# Substitutions in a minibinder against a Pedobacter response regulator

The target was a response regulator from Pedobacter, possibly a single domain of it.

Target sequence: MGKKILAIDDDIDILSIFQLVLEEDGFEVITSQIGISPEALSLMLPDLILLDINIDGFPKSGVDICTEYKMHKAVEHVPVLLVSSEHNLEMLAASCKANGFLSKPFNITELTNKVKEFVSSEIN

Starting 91-residue binder: MSAEEIADLLREYVDKAKTDRERLILLRYALRLVPLMGGNPTLAGMVQILIDAYERGEADDADDEEAIAHIKLVIRIYEMKERRRRRRAQQ

The target site combined a helical surface (Ile12, Asp13, Ile14, Ser16, Ile17, Leu20, Val21, Glu24, Ile108 and Thr109) with loop residues Asp11 and Lys104 to Asn107. All structures and binding effects reported here were computed, not measured. Each mutant was built from and compared with the working design, the best obtained up to that point.

## E12R

Binder Glu12, in helix 1, had no steady target contact. The likely result of E12R was no change in binding. Arginine made no steady contact either, which probably explained why the charge reversal mattered little. It was not kept.

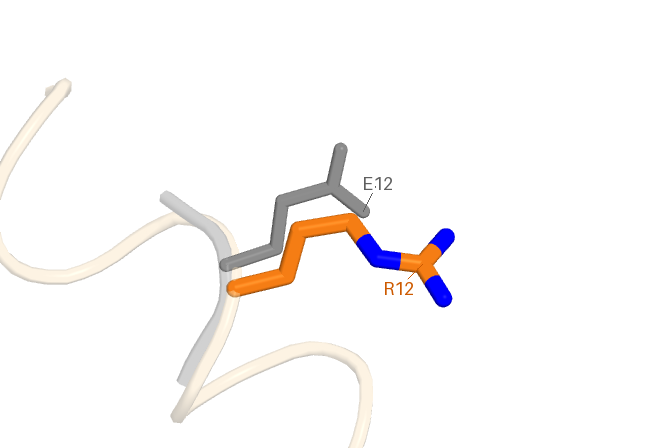
E12R, with no target residue close enough to draw; close-ups show old side chains gray, new ones orange and target residues blue. Each close-up shows one of several predicted models, with close polar atoms joined by dashes; the text follows the consensus of the predictions, so the two can differ.

## I77M

Binder Ile77, in helix 4, packed against target Ile17 and Leu20. I77M was expected to strengthen the complex greatly. Methionine kept those contacts and reached target Asp13 and Ser16, while binder Thr42 gained target Pro105. The longer, flexible side chain probably covered the target helix better. This mutant became the working design.

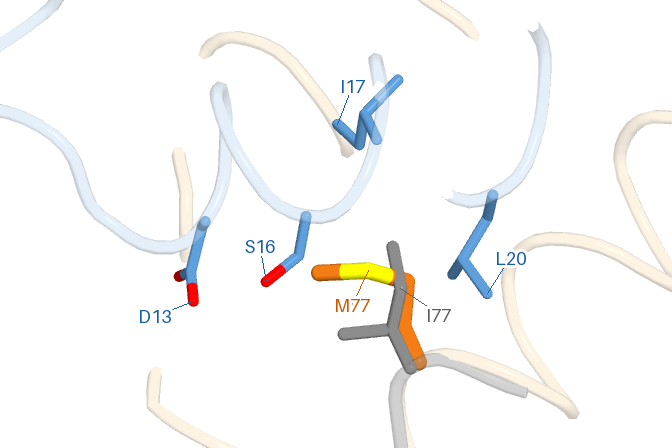
I77M with target Asp13, Ser16, Ile17 and Leu20.

## Y13E and M80V

Binder Tyr13, in helix 1, lacked steady target contacts, and Met80, in helix 4, lay against target Leu20. When Y13E and M80V were modeled together, the complex was stabilized. Binder Glu13 stayed off the interface and Val80 retained Leu20. Binder Lys81 and Arg84 gained packing on target Asp13 and Ile12, respectively, and Arg84 formed a salt bridge with Asp13. These gains may have explained the result, but neither substitution could be credited alone. Both were carried forward.

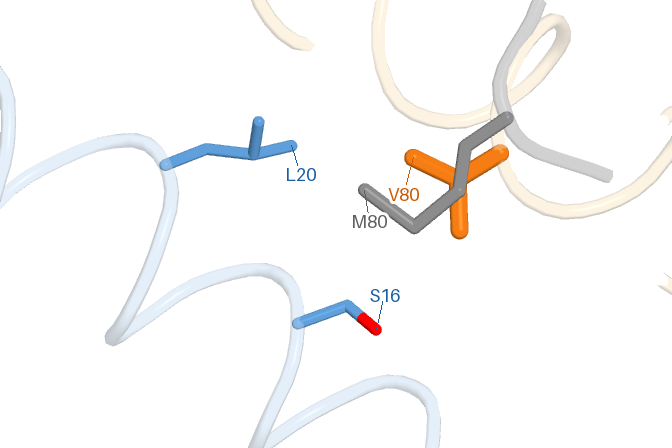
M80V with target Ser16 and Leu20.

## R84Y

Binder Arg84, in helix 4, packed on target Ile12, hydrogen-bonded to its backbone and to Ser16, and formed a salt bridge with Asp13. Predicted binding was weaker in the R84Y mutant than in the working design. Tyrosine held no steady contact, and binder Lys81 lost its packing on Asp13. A neutral ring apparently could not replace arginine's charge and hydrogen bonds, and Arg84 stayed.

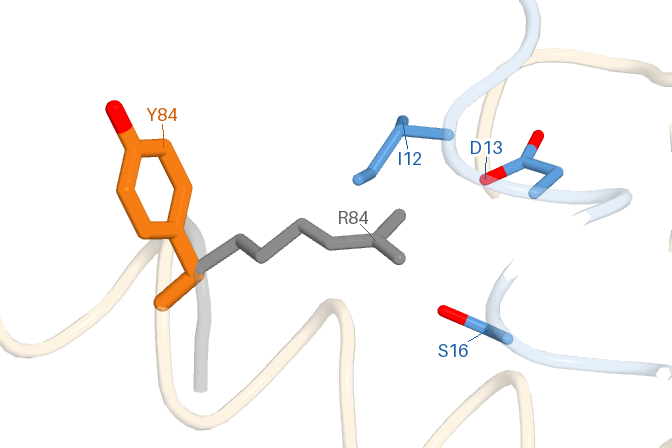
R84Y with target Ile12, Asp13 and Ser16.

## E66Y

Binder Glu66, in helix 4, touched target Asn107 and Thr109, hydrogen-bonding to Thr109's side chain and backbone. Judged against the working design, E66Y greatly diminished predicted binding. Tyrosine still packed on and hydrogen-bonded to Thr109, but lost the backbone bond and Asn107. A carboxylate probably suited these polar groups better, and Glu66 was retained.

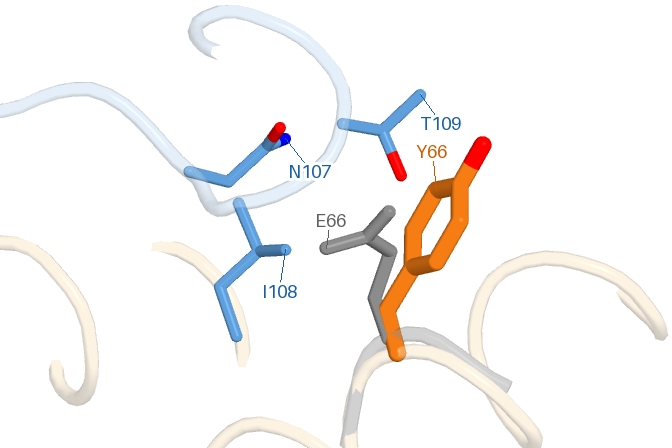
E66Y with target Asn107, Ile108 and Thr109.

## N40H and G45P

Binder Asn40, in a loop, hydrogen-bonded to target Asp11 and Asp13, while Gly45, in helix 3, grazed Pro105. After N40H and G45P, the modeled binder held the target far more loosely. Histidine kept only the Asp11 bond and packed on Asp11, Asp13 and Ile14; proline packed on Pro105. Binder Met46 gained target Asn107, but Thr42, Leu43 and Ile49 lost target Lys104, Ile17 and Pro105, respectively. Proline may have distorted helix 3, although the substitutions were not separated. Both were discarded.

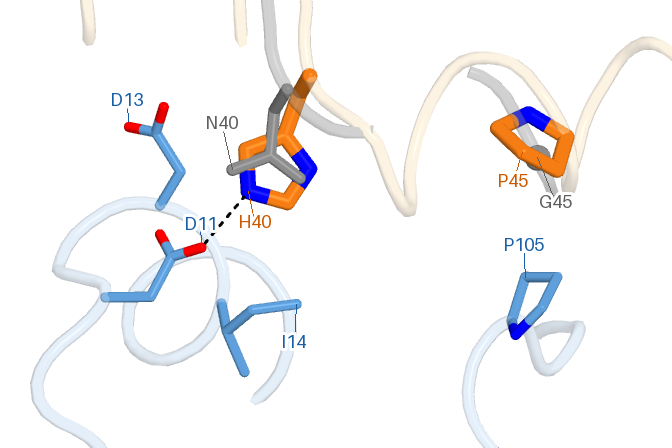
N40H and G45P with target Asp11, Asp13, Ile14 and Pro105.

## M46L and E66I

Binder Met46, in helix 3, packed against target Ile17 and Phe106, while Glu66 hydrogen-bonded to Thr109. M46L with E66I gave, in short, much worse predicted binding. The binder could not be placed reliably. Isoleucine's side chain cannot hydrogen-bond, a plausible cause, but leucine's share remained unknown. Neither was kept.

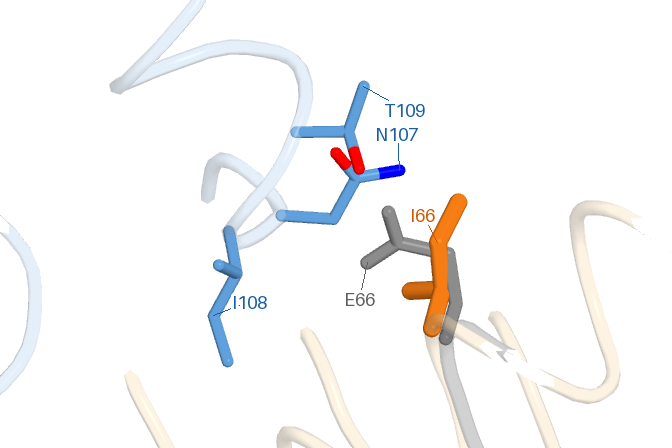
E66I, laid onto the earlier design's pose, with target Asn107, Ile108 and Thr109.

## M46A

Binder Met46, which contacted target Ile17 and Phe106, was next changed alone. M46A was expected to weaken the complex severely. Alanine touched only target Asn107. Binder Thr42 exchanged target Lys104 for Phe106, and Asn40 lost its Asp11 bond and Asp13 packing. Removing the long nonpolar side chain probably left a gap that unsettled its neighbors, and Met46 stayed.

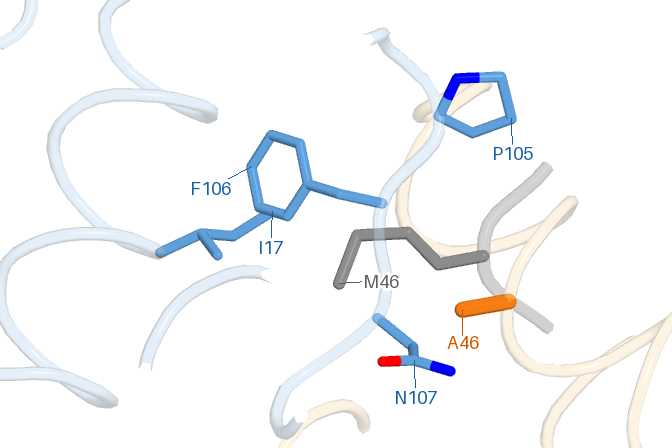
M46A with target Ile17, Pro105, Phe106 and Asn107.

## T42M

Binder Thr42, in helix 3, sat against target Ile14, Lys104 and Pro105. When T42M was modeled, the complex was destabilized. Methionine added target Ile17 and Phe106, but binder Asn40 stopped packing on Asp13. The broader contact did not explain the result, though crowding was possible. Thr42 was retained.

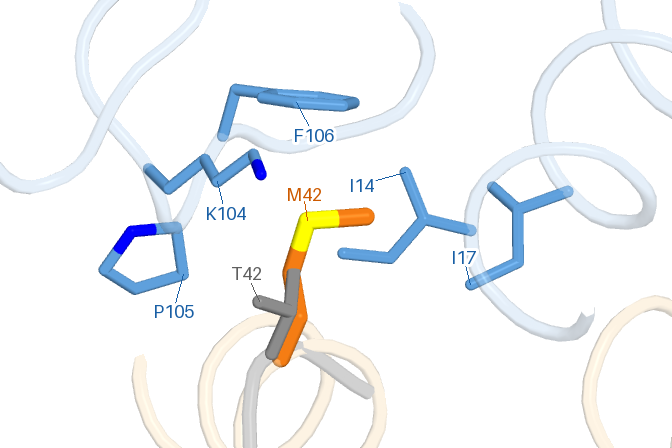
T42M with target Ile14, Ile17, Lys104, Pro105 and Phe106.

## L73P

Binder Leu73, in helix 4, rested on target Leu20, Val21 and Ile108. In the L73P mutant, predicted binding was far weaker than in the working design. No dependable binding arrangement emerged. Proline probably disrupted the helix as well as removing nonpolar packing, and it was rejected.

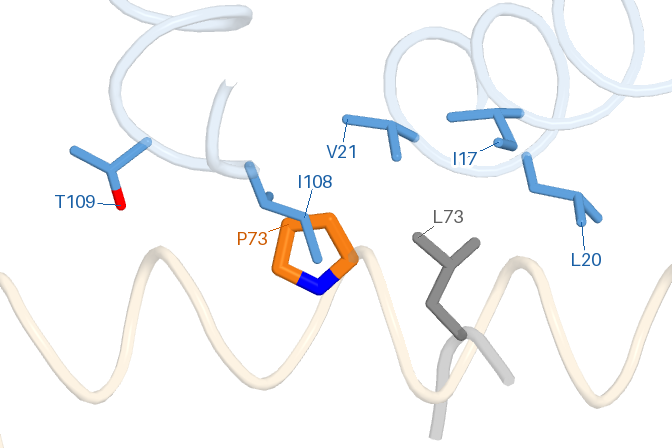
L73P, laid onto the earlier design's pose, with target Ile17, Leu20, Val21, Ile108 and Thr109.

## L43A

Binder Leu43, in helix 3, packed against target Ile17. Relative to the working design, L43A sharply reduced predicted binding. Alanine only brushed Ile17. Binder Met77 lost target Asp13 and Ser16, and the hydrogen bond to target Ile108's backbone passed from binder His70 to Glu66, which also packed there. Leucine's bulk probably helped seat both helices, and it was kept.

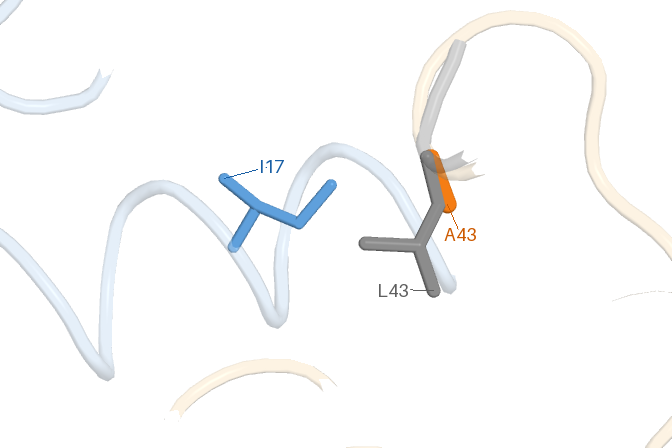
L43A with target Ile17.

## N40M

Binder Asn40 hydrogen-bonded to target Asp11 and Asp13 and packed on the latter. After N40M, the binder was predicted to hold the target more loosely. Only the packing survived, and binder Thr42 lost target Pro105. The acidic pair probably needed a hydrogen-bond donor, which methionine's side chain lacks. Asn40 stayed.

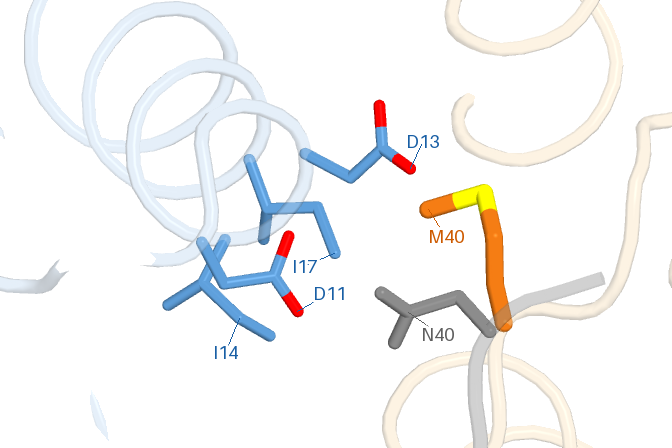
N40M with target Asp11, Asp13, Ile14 and Ile17.

## L73I

Binder Leu73 spanned target Leu20, Val21 and Ile108. For L73I, the prediction was worse binding. Isoleucine kept Val21 and Ile108 but lost Leu20, suggesting that branching nearer the backbone fitted this patch less well. It was not adopted.

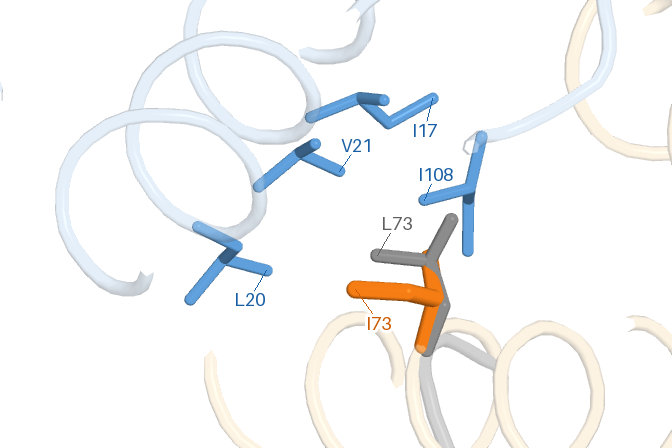
L73I with target Ile17, Leu20, Val21 and Ile108.

## L73Y

Binder Leu73, on the same nonpolar target patch, was also replaced with tyrosine. L73Y was expected to weaken the complex greatly. The model gave no trustworthy placement, possibly because the ring was too large. With the proline and isoleucine mutants, this implied a requirement for shape as well as hydrophobicity. Leu73 remained.

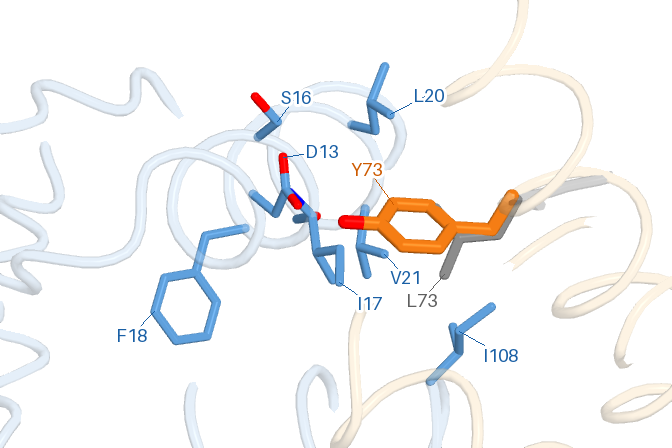
L73Y, laid onto the earlier design's pose, with target residues including Ile17, Leu20, Val21 and Ile108.

## I49Y

Binder Ile49, in helix 3, lay against target Pro105. Modeling I49Y destabilized the complex. Tyrosine lost Pro105 and only skimmed target Asn107, so a compact aliphatic group probably fitted the loop better. Ile49 was retained.

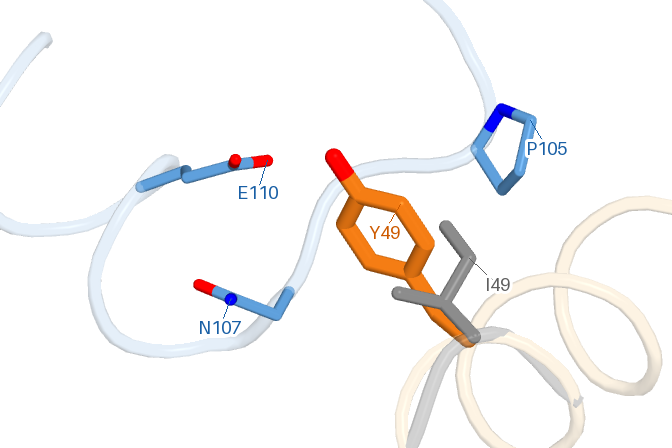
I49Y with target Pro105, Asn107 and Glu110.

## R84A

Binder Arg84 engaged target Ile12, Asp13 and Ser16. The R84A mutant had weaker predicted binding than the working design. Like tyrosine, alanine made no steady contact, and binder Lys81 again lost its Asp13 packing. Similar losses with large and small replacements pointed to arginine's own interactions, and it stayed.

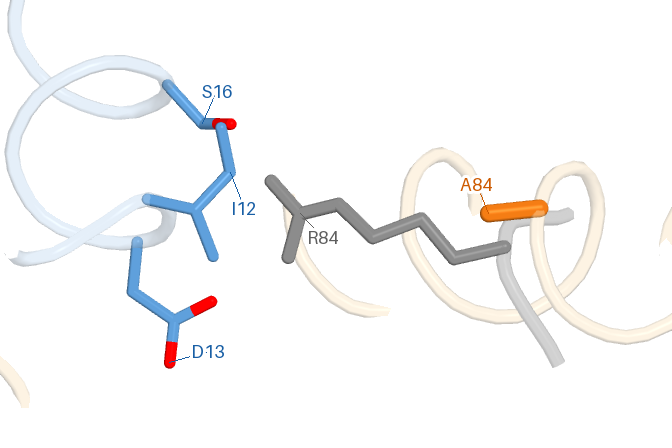
R84A with target Ile12, Asp13 and Ser16.

## K81I

Binder Lys81, in helix 4, packed on target Asp13 and formed a salt bridge with it. Judged against the working design, K81I left predicted binding about the same. Isoleucine preserved only the packing. The salt bridge seemed dispensable, perhaps because binder Arg84 also paired with Asp13. The substitution was not kept.

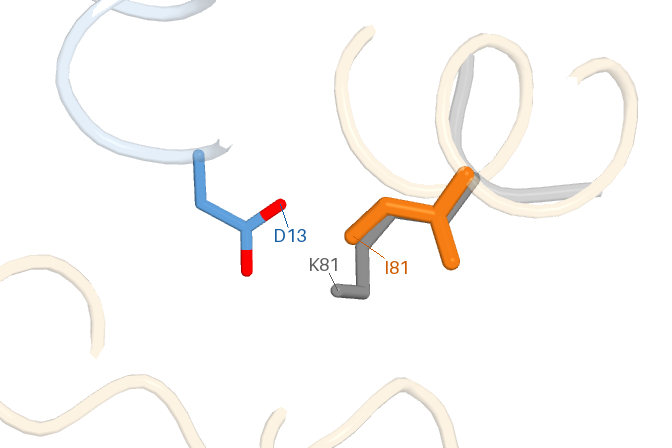
K81I with target Asp13.

## M46N and E66N

Binder Met46 contacted target Ile17 and Phe106, and Glu66 contacted Asn107 and Thr109. After M46N and E66N, the predicted hold on the target was far looser. The resulting placement was unreliable. Asparagine may have been too polar at position 46, too short at 66, or both. The pair was discarded.

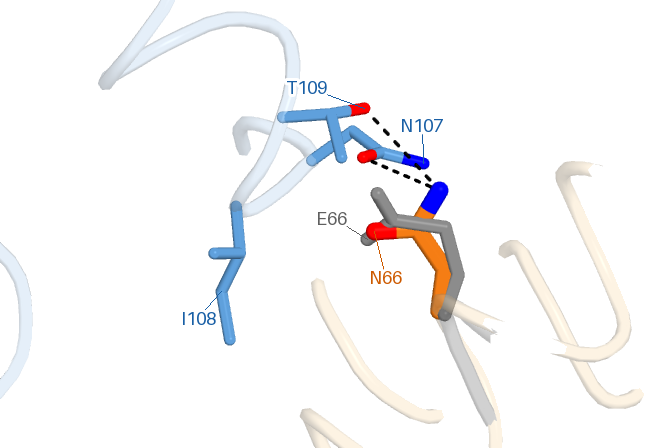
E66N with target Asn107, Ile108 and Thr109.

## H70T

Binder His70, in helix 4, packed on target Asn107 and Ile108 and hydrogen-bonded to Ile108's backbone. The likely result of H70T was better binding. Threonine scarcely reached Ile108, but binder Glu66 took over the backbone bond and packed on Ile108, while Thr42 gained target Phe106. The smaller side chain may have let its neighbors settle closer. This substitution was carried forward.

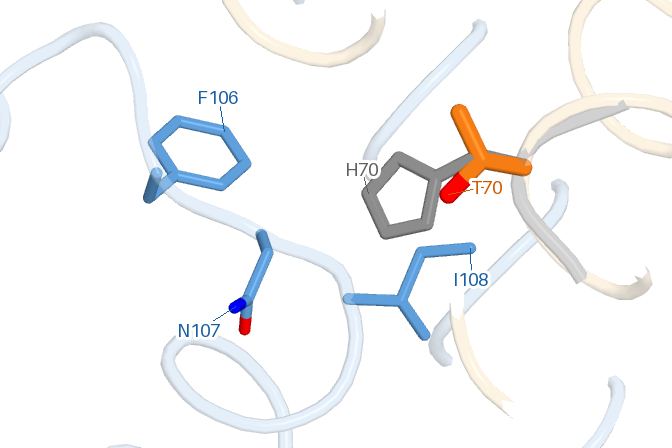
H70T with target Phe106, Asn107 and Ile108.

## The final design and the target's preferences

The best design carried Y13E, H70T, I77M and M80V. It had a confidently modeled interface and far better predicted binding than the starting binder.

Final sequence: MSAEEIADLLREEVDKAKTDRERLILLRYALRLVPLMGGNPTLAGMVQILIDAYERGEADDADDEEAIATIKLVIRMYEVKERRRRRRAQQ

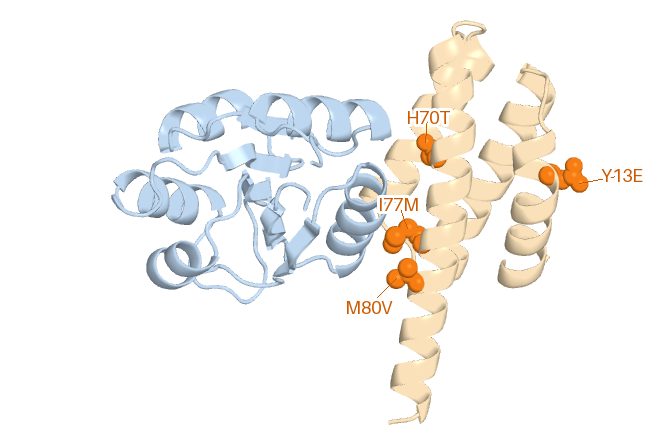
The final complex, with the target pale blue, the binder pale orange and side chains that differ from the start as orange spheres.

The predictions favored a closely fitted nonpolar center: binder Leu73 on target Leu20, Val21 and Ile108, Met77 and Leu43 on Ile17, Met46 on Phe106, and Ile49 on Pro105. Threonine was preferred to methionine at binder position 42 and to histidine at 70.

Around that center, they favored specific polar partners: binder Asn40 donating a hydrogen bond to target Asp11, Glu66 bonding to Thr109 and the Ile108 backbone, and Arg84 engaging Ile12, Asp13 and Ser16. Binder positions 12 and 81 tolerated the substitutions tried.

The predictions argued against removing those polar partners, trimming binder positions 43 or 46 to alanine, placing tyrosine at 49, or replacing Leu73 with proline, tyrosine or even isoleucine.